Side-chain swaps in a minibinder against a Mycobacterium DUF4352 protein

The starting design is a 63-residue minibinder that lays two helices against strands and loops of its target, a DUF4352 domain-containing protein from Mycobacterium.

Target sequence: MYGVAPAADGDGDVTATHPVRPAGPPVVRVGQLAIDGDLIFLVTSVDRSKIAGDPVNSCTQATAQGVFLTAHLRMTNTGTQRRVIFAVDQKLKVNDTVYRVDGAAALRTRATELVVVPGACVSAVWSFDVPADTPLRGALELHESSTSPGVDVTFPPPN

Starting binder: MKTAEQLLQDAAYDFLEYLERTREKFIARGKLTPEIEAQIDDLTKQAQERYRAKRDEIRRAAA

The two are predicted to dock like this:
């Protein structure tokens, strides 16, 4: 196929030839709190499965075309306003490819919209349909809204 | 000395720990009345205010 130079592709995002993210806060990992606006996210795990949703009820499950990478997390609203958190605002980044939450999986698991009232903590399960050979490695970019800056949560933690 | 990001993490962790412990205390008593729910809501609101104030202080100091 294409003879992409192996050294230039993967994780070469530290070059200084484009707008550089400030030398800022460290990247947040699974198990660490991730803050975007008034929301605190805690990603507890990311797993890999062909099926999303209720494993015993075919009406409330979805099957990936490739494989699902599924994030399990909790969200806490520290603000004074009720928030609706939309699956469509959340991203998964693997290598140079960005994925959005799978719509069918979100519908079948009732995760397309999650209401979080002030002070409440709500669980979310979001699945991303990715190519079957995709490794369980990447970053979730979680957003309290479509206009928020977001926060990246990497997985798995480095050894 | 902690960075601003470490301070923000600490503040968020402390806030969530407080909320969890507070709810556990009331749930362990096995009584969930409207009056108890109102107490929990009030404590939650106070904790949110403290957290948000601390968060804003940390961000101002780092600006």
């Amino acid at each position: 196929m294409y003879g992409v130079a192996p050294a230039a592709d993967g994780d070469g995002d530290v070059t200084a030839t484009h707008p550089v993210r400030p030398a800022g806060p460290p990247v947040v990992r699974v198990g660490q709190l991730a803050i975007d606006g008034d929301l605190i996210f805690l990603v507890t795990s990311v797993d890999r499965s062909k099926i999303a949703g209720d494993p015993v009820n075919s009406c409330t499950q979805a099957t990936a075309q490739g494989v699902f990478l599924t994030a399990h997390l909790r969200m806490t609203n520290t603000g004074t306003q009720r928030r609706v958190i939309f699956a469509v605002d959340q991203k998964l980044k693997v290598n140079d490819t960005v994925y959005r939450v799978d719509g069918a999986a979100a519908l079948r698991t009732r995760a397309t919209e999650l209401v979080v009232v002030p002070g409440a903590c709500v669980s979310a399960v979001w699945s991303f349909d990715v190519p079957a050979d995709t490794p369980l490695r990447g970053a979730l970019e979680l957003h309290e809204s479509s206009t928020s800056p977001g926060v990246d949560v990497t997985f798995p933690p480095p050894n | 000395m902690k960075t601003a990001e470490q301070l923000l993490q600490d503040a968020a962790y402390d806030f969530l720990e407080y909320l969890e412990r507070t709810r556990e205390k009331f749930i362990a008593r096995g009584k969930l009345t409207p009056e108890i729910e109102a107490q929990i809501d009030d404590l939650t609101k106070q904790a949110q205010e403290r957290y948000r104030a601390k968060r804003d202080e940390i961000r101002r100091a780092a600006a």

On the binder's first helix, Y13, F15 and L16 cover a largely nonpolar patch formed by target L33, I40, T76 and T78. Binder E5 rests on target P26, while Q9 and R23 hydrogen-bond to the target backbone at L33 and G119, respectively. On the second helix, T44, Q48 and Y51 lie along the target loops carrying T78, G79 and G119, and binder R52 and R55 form salt bridges with target D38.

All structures here are models, and every effect on binding is a computed estimate that no experiment has tested. Each step makes its swaps in the parent sequence, the best design up to that point.

Step 1 pairs A12→Y with L16→M on the first helix. A12 grazes target L33, I35 and I40, and binder L16 sits against target L33 and T76. Together the swaps are predicted to diminish binding sharply. No reliable pose emerges. Tyrosine may be too large for the alanine's space, though either swap could be responsible.

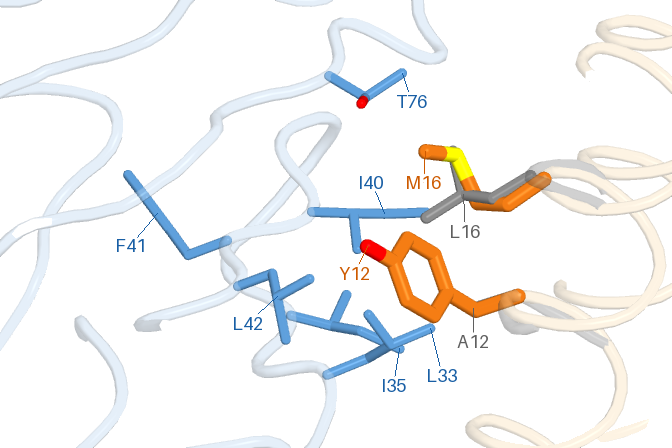
A12→Y and L16→M overlaid on the parent pose, with old side chains gray, new ones orange and target residues, including L33, I35, I40 and T76, blue. Here and below, any dashes link polar atoms that lie close in one sampled model; the discussion ignores those that don't recur across predictions.

Step 2 makes Y13→A and Q48→Y. Y13 leans on target L33, while Q48 contacts target T78 and G119 and hydrogen-bonds to the target backbone at T78 and G79. Predicted binding is greatly diminished, and the binder cannot be placed with confidence. Lost packing and a bulky ring against the loop are both plausible causes.

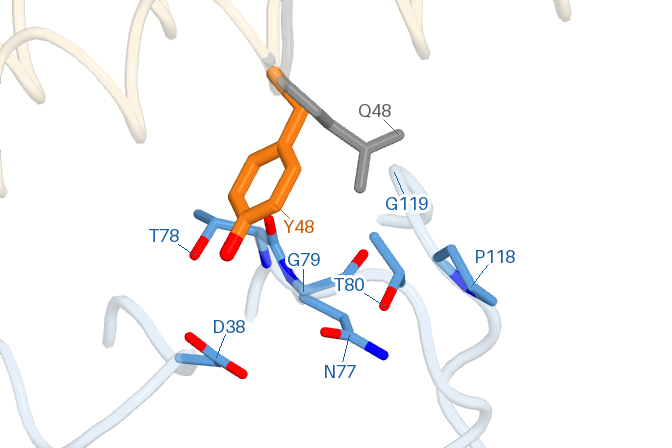
Q48→Y overlaid on the parent pose, near target N77, T78, G79 and G119.

Step 3 swaps that same loop-binding glutamine alone, Q48→R. Binding is predicted to stay about level, so the parent sequence stands. Arginine keeps the bond to target G79 and lies against target T78 and P118, suggesting that another flexible hydrogen-bond donor can serve here.

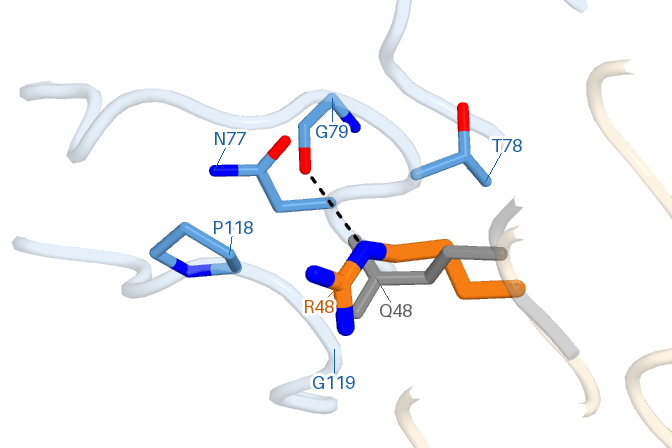
Q48→R beside target N77, T78, G79, P118 and G119.

Step 4 is E5→Q, early in the first helix, where the glutamate rests on target P26. The swap is predicted to boost binding strongly and enters the parent sequence. Q5 still meets that proline. Elsewhere, binder Q48 gains a bond to the backbone of target N77, and binder Q9 loses its packing against target L33. A neutral amide may be easier than a charge to shield from water beside proline.

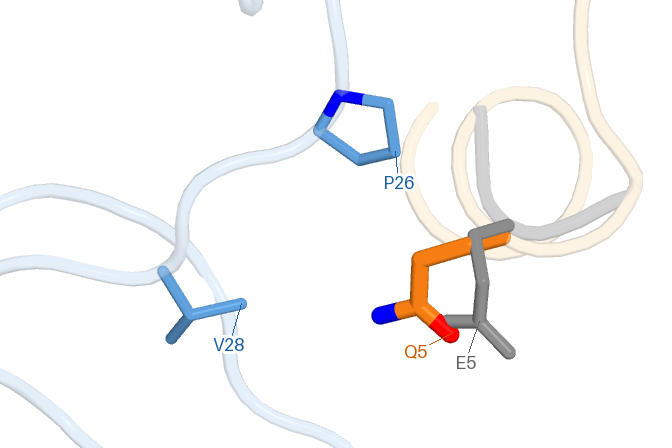
E5→Q near target P26 and V28, with the old binder overlaid on the new pose.

Step 5 combines F15→T and R23→V on the first helix. F15 covers target I40 and T78, whereas binder R23 now has no lasting contact. This pair is predicted to diminish binding severely. There is no dependable pose to inspect, but threonine probably cannot cover the surface that the phenyl ring does.

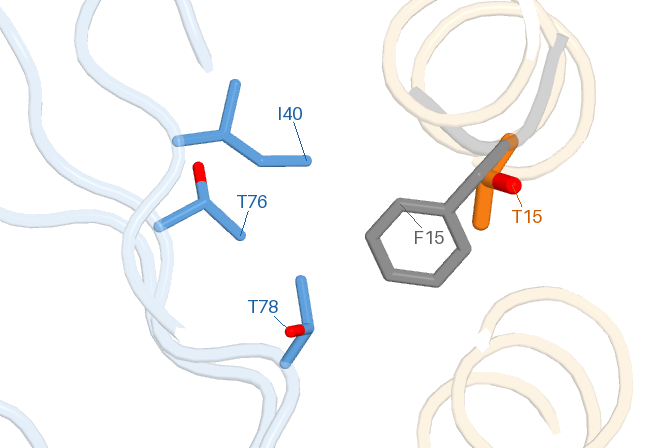
F15→T overlaid on the parent pose, with target I40, T76 and T78.

Step 6 tries Y13→L with Q48→E. Y13 now only brushes target L33, while Q48 bonds to the target backbone at N77 and G79 and lies against target G119. The model predicts greatly diminished binding. Although L13 settles on target L33 and binder Q5 picks up target V28, E48 merely skims target N77 and G119. Charged glutamate cannot donate hydrogen bonds to backbone carbonyls, which may account for the loss.

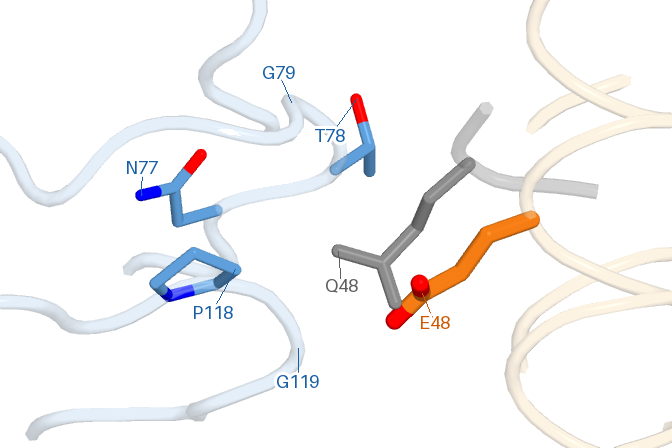
Q48→E among target N77, T78, G79, P118 and G119.

Step 7 introduces T3→I and L16→I. T3, in the binder's opening loop, grazes target P26, and binder L16 presses on target L33 and T76. The swaps are predicted to diminish binding. The binder adopts a different pose in which neither isoleucine holds a contact. Branching close to the backbone may fit poorly at position 16.

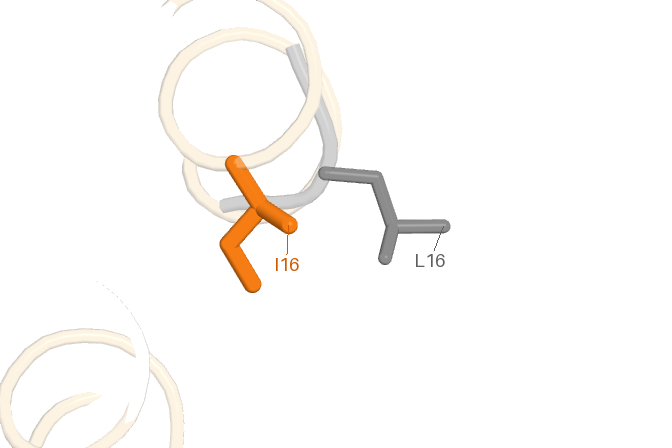
L16→I with the old binder overlaid on the new pose and no target residue close enough to draw.

Step 8 makes D14→N and E20→R on the first helix. D14 has no regular partner, while E20 touches target M1. Predicted binding is much diminished, with no trustworthy pose. Both swaps make the helix less negative, but the contacts offer no clear explanation.

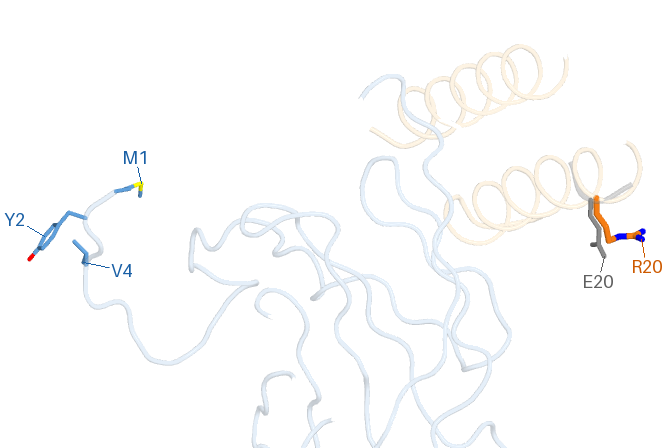
E20→R with target M1, Y2 and V4.

Step 9 joins D14→M, at that same free position, to R55→K, at the second helix's salt bridge with target D38. The combination is predicted to diminish binding heavily. M14 stays free, and K55 only grazes target G37, D38 and T78. Binder F15 and Q48 lose contacts too. Lysine preserves the charge but probably lacks the reach and hydrogen-bond geometry of arginine.

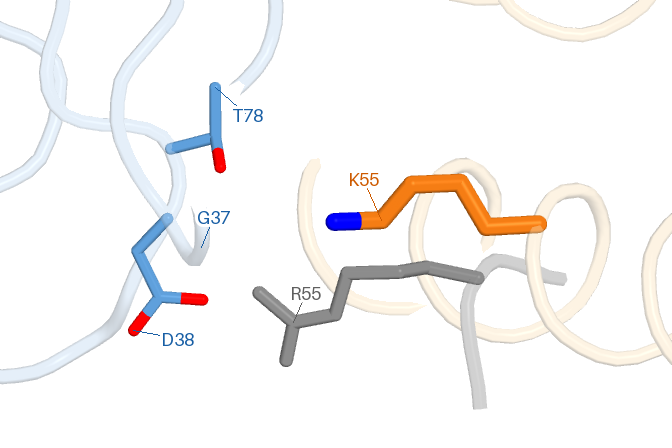
R55→K beside target G37, D38 and T78.

Step 10 is K31→P, in a binder loop that makes no sustained contact with the target. Proline here is predicted to diminish binding. It makes no contact either, but binder Q48 loses its packing on target G119. A stiffer loop might alter how the helices sit.

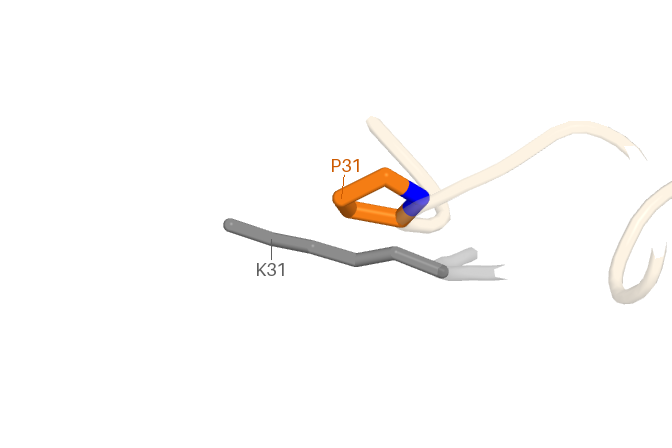
K31→P, with no target residue near enough to be shown.

Step 11 brings Y13→R and K45→R. Y13 lightly touches target L33, and K45, on the binder's second helix, has no stable partner. The pair is predicted to boost binding, and both swaps join the parent sequence. R13 touches the same leucine just as lightly and R45 remains free, so the contacts do not explain the gain.

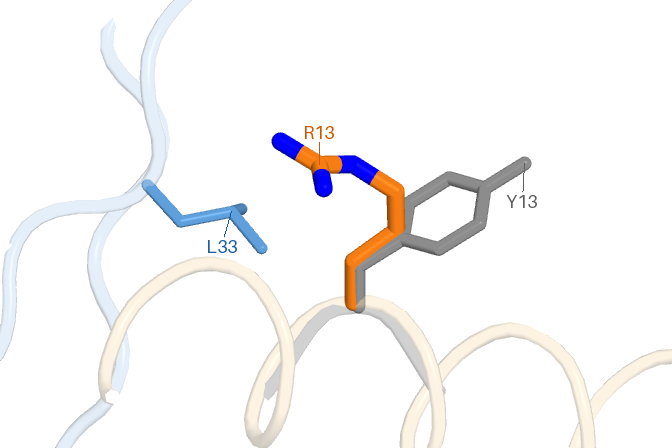
Y13→R near target L33, with the old binder overlaid on the new pose.

Step 12 makes L16→Q and Y51→K. In the current parent sequence, L16 lies against target L33, I40 and T76, and binder Y51 against target I40 and T78. These swaps are predicted to diminish binding drastically, and no convincing pose is found. Polar ends probably make poor replacements for the leucine and the ring that cover target I40.

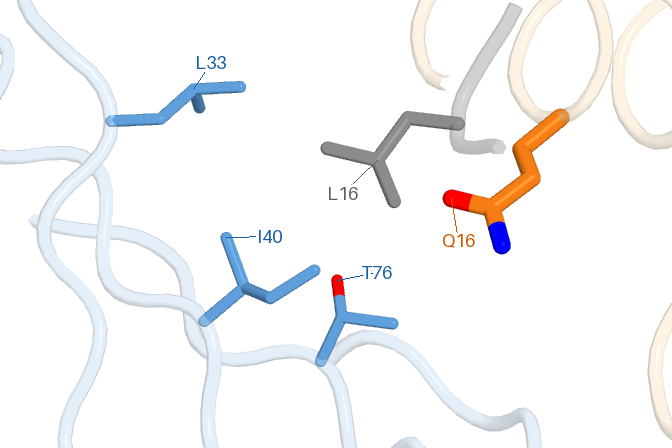
L16→Q overlaid on the parent pose, facing target L33, I40 and T76.

Step 13 tries Q9→Y with L16→F. Q9 bonds to the backbone of target L33, and binder L16 occupies the patch just described. Predicted binding is steeply diminished, leaving the pose uncertain. Phenylalanine is nonpolar but may be too bulky, and tyrosine may forfeit the backbone bond.

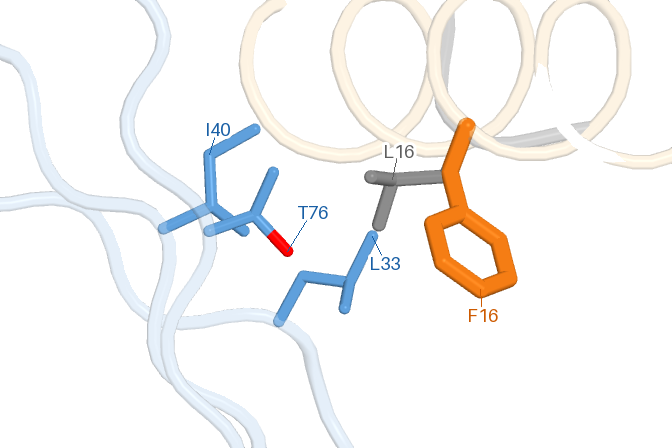
L16→F overlaid on the parent pose, against target L33, I40 and T76.

Step 14 is R55→F alone. The arginine bonds to the backbone of target G37 and pairs with target D38. The swap is predicted to diminish binding greatly. F55 finds target I35 and binder R52 picks up a salt bridge to target D38, but binder F15 and Q48 shed contacts. Nonpolar packing apparently cannot replace arginine's hold on this acidic loop.

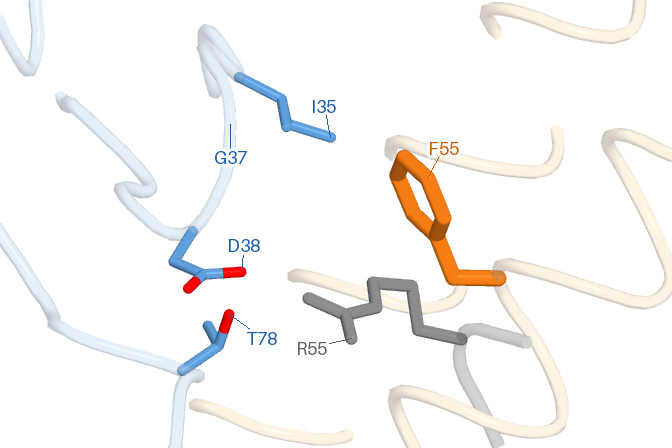
R55→F with target I35, G37, D38 and T78.

Step 15 makes R52→T on the second helix, where the arginine bonds to the backbone of target T78. Modeled binding is sharply diminished. T52 scarcely reaches that residue, binder F15 and Y51 come off target I40, and binder Q48 loses its bond to target N77. The long side chain may help seat the surrounding interface.

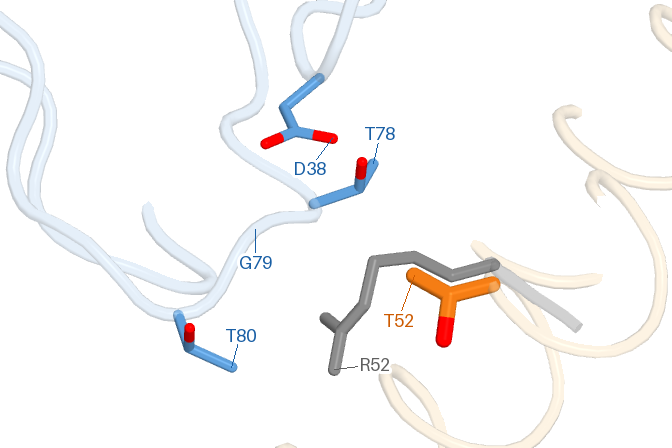
R52→T near target D38, T78, G79 and T80.

Step 16 combines L19→V on the first helix with K54→R on the second. L19 brushes target G119, and binder K54 has no persistent contact. Together they are predicted to boost binding and are carried into the parent sequence. Neither new residue holds a contact, but binder A12 now packs against target L33. A subtle reseating is possible, though neither swap can be credited alone.

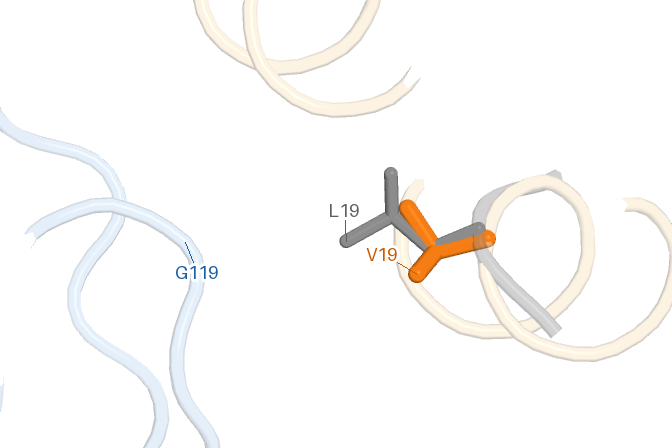
L19→V beside target G119.

Step 17 is L16→V, at the leucine spanning target L33, I40 and T76. This single swap is predicted to diminish binding severely. Valine retains only target I40, and binder Y51 loses that same partner, although binder R52 gains a salt bridge to target D38. Valine seems too short to span the patch.

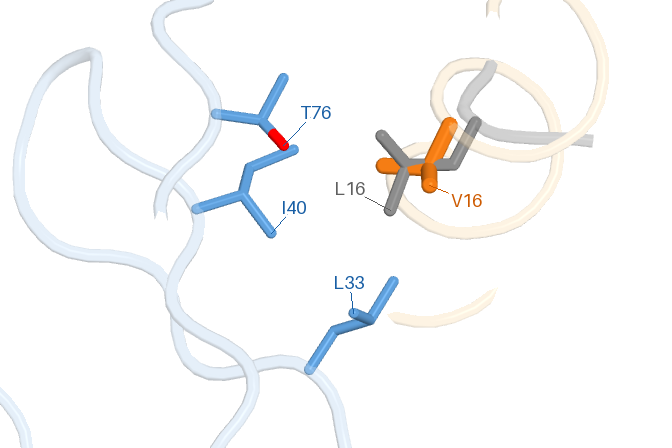
L16→V facing target L33, I40 and T76.

Step 18 pairs L8→Y with R55→T. L8, on the first helix, skims target I35, while binder R55 holds target G37 and D38. The prediction is for greatly diminished binding. Y8 still only skims its partner, T55 has no lasting contact, and binder Q48 and R52 lose bonds to the target backbone. Given step 14, the missing arginine is the likelier cause.

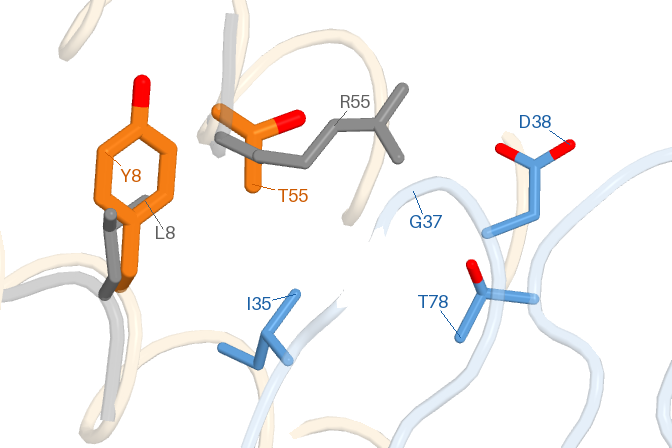
R55→T and L8→Y with target I35, G37, D38 and T78.

Step 19 makes A12→E, where the alanine nestles among target L33, I35 and I40. Glutamate is predicted to diminish binding drastically. No credible pose results, probably because a larger, charged side chain is a poor match for this tight hydrophobic spot.

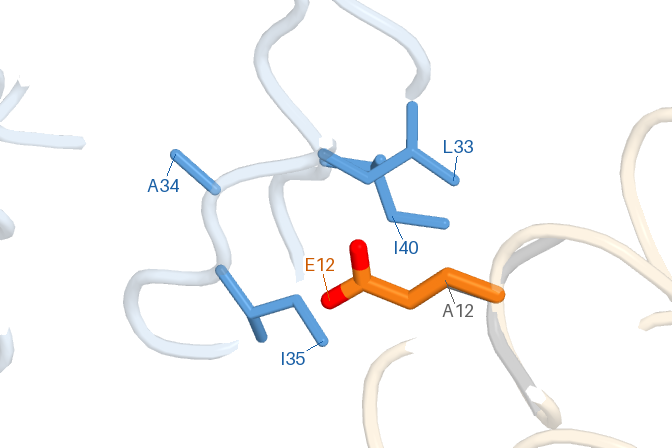
A12→E overlaid on the parent pose, among target L33, A34, I35 and I40.

The best design is the parent sequence from step 16, carrying E5→Q, Y13→R, L19→V, K45→R and K54→R. Together these are predicted to boost binding greatly over the start, and the interface is modeled with confidence.

Final binder: MKTAQQLLQDAARDFLEYVERTREKFIARGKLTPEIEAQIDDLTRQAQERYRARRDEIRRAAA

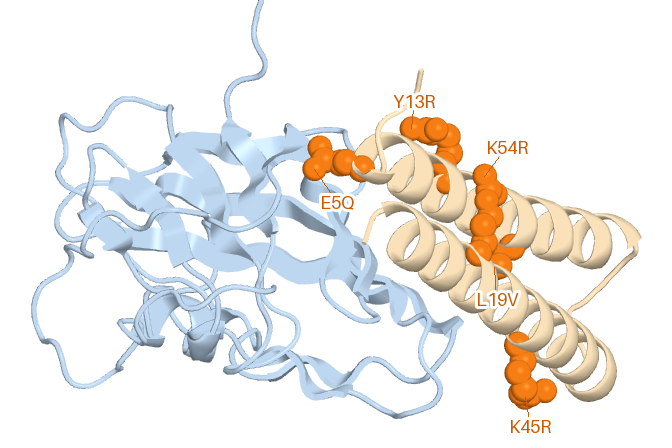
The whole final complex, with the target pale blue, the binder pale orange and side chains that differ from the start as orange spheres.

The predictions favor a closely fitted nonpolar center over target L33, I35, I40, T76 and T78. On the binder, that means a small alanine at 12, leucine at 16 and aromatic rings at 15 and 51, although the rings are only ever swapped alongside other residues.

Around that center, they favor hydrogen-bond donors that reach the target backbone. In the final model, neutral Q5 bonds to target V27 and binder Q9 to target L33. Binder Q48 holds target N77 through G79, with arginine about as good in its place. Long arginines suit binder position 52, which reaches target T78, and position 55, which engages target G37 and D38.

The models argue against glutamate at binder positions 5 and 12, and probably 48, and against reshaping L16, shortening R52, replacing R55 or putting proline at 31. Apart from Q5, the predicted gains come from paired swaps at positions with little or no target contact, with the central side chains left intact.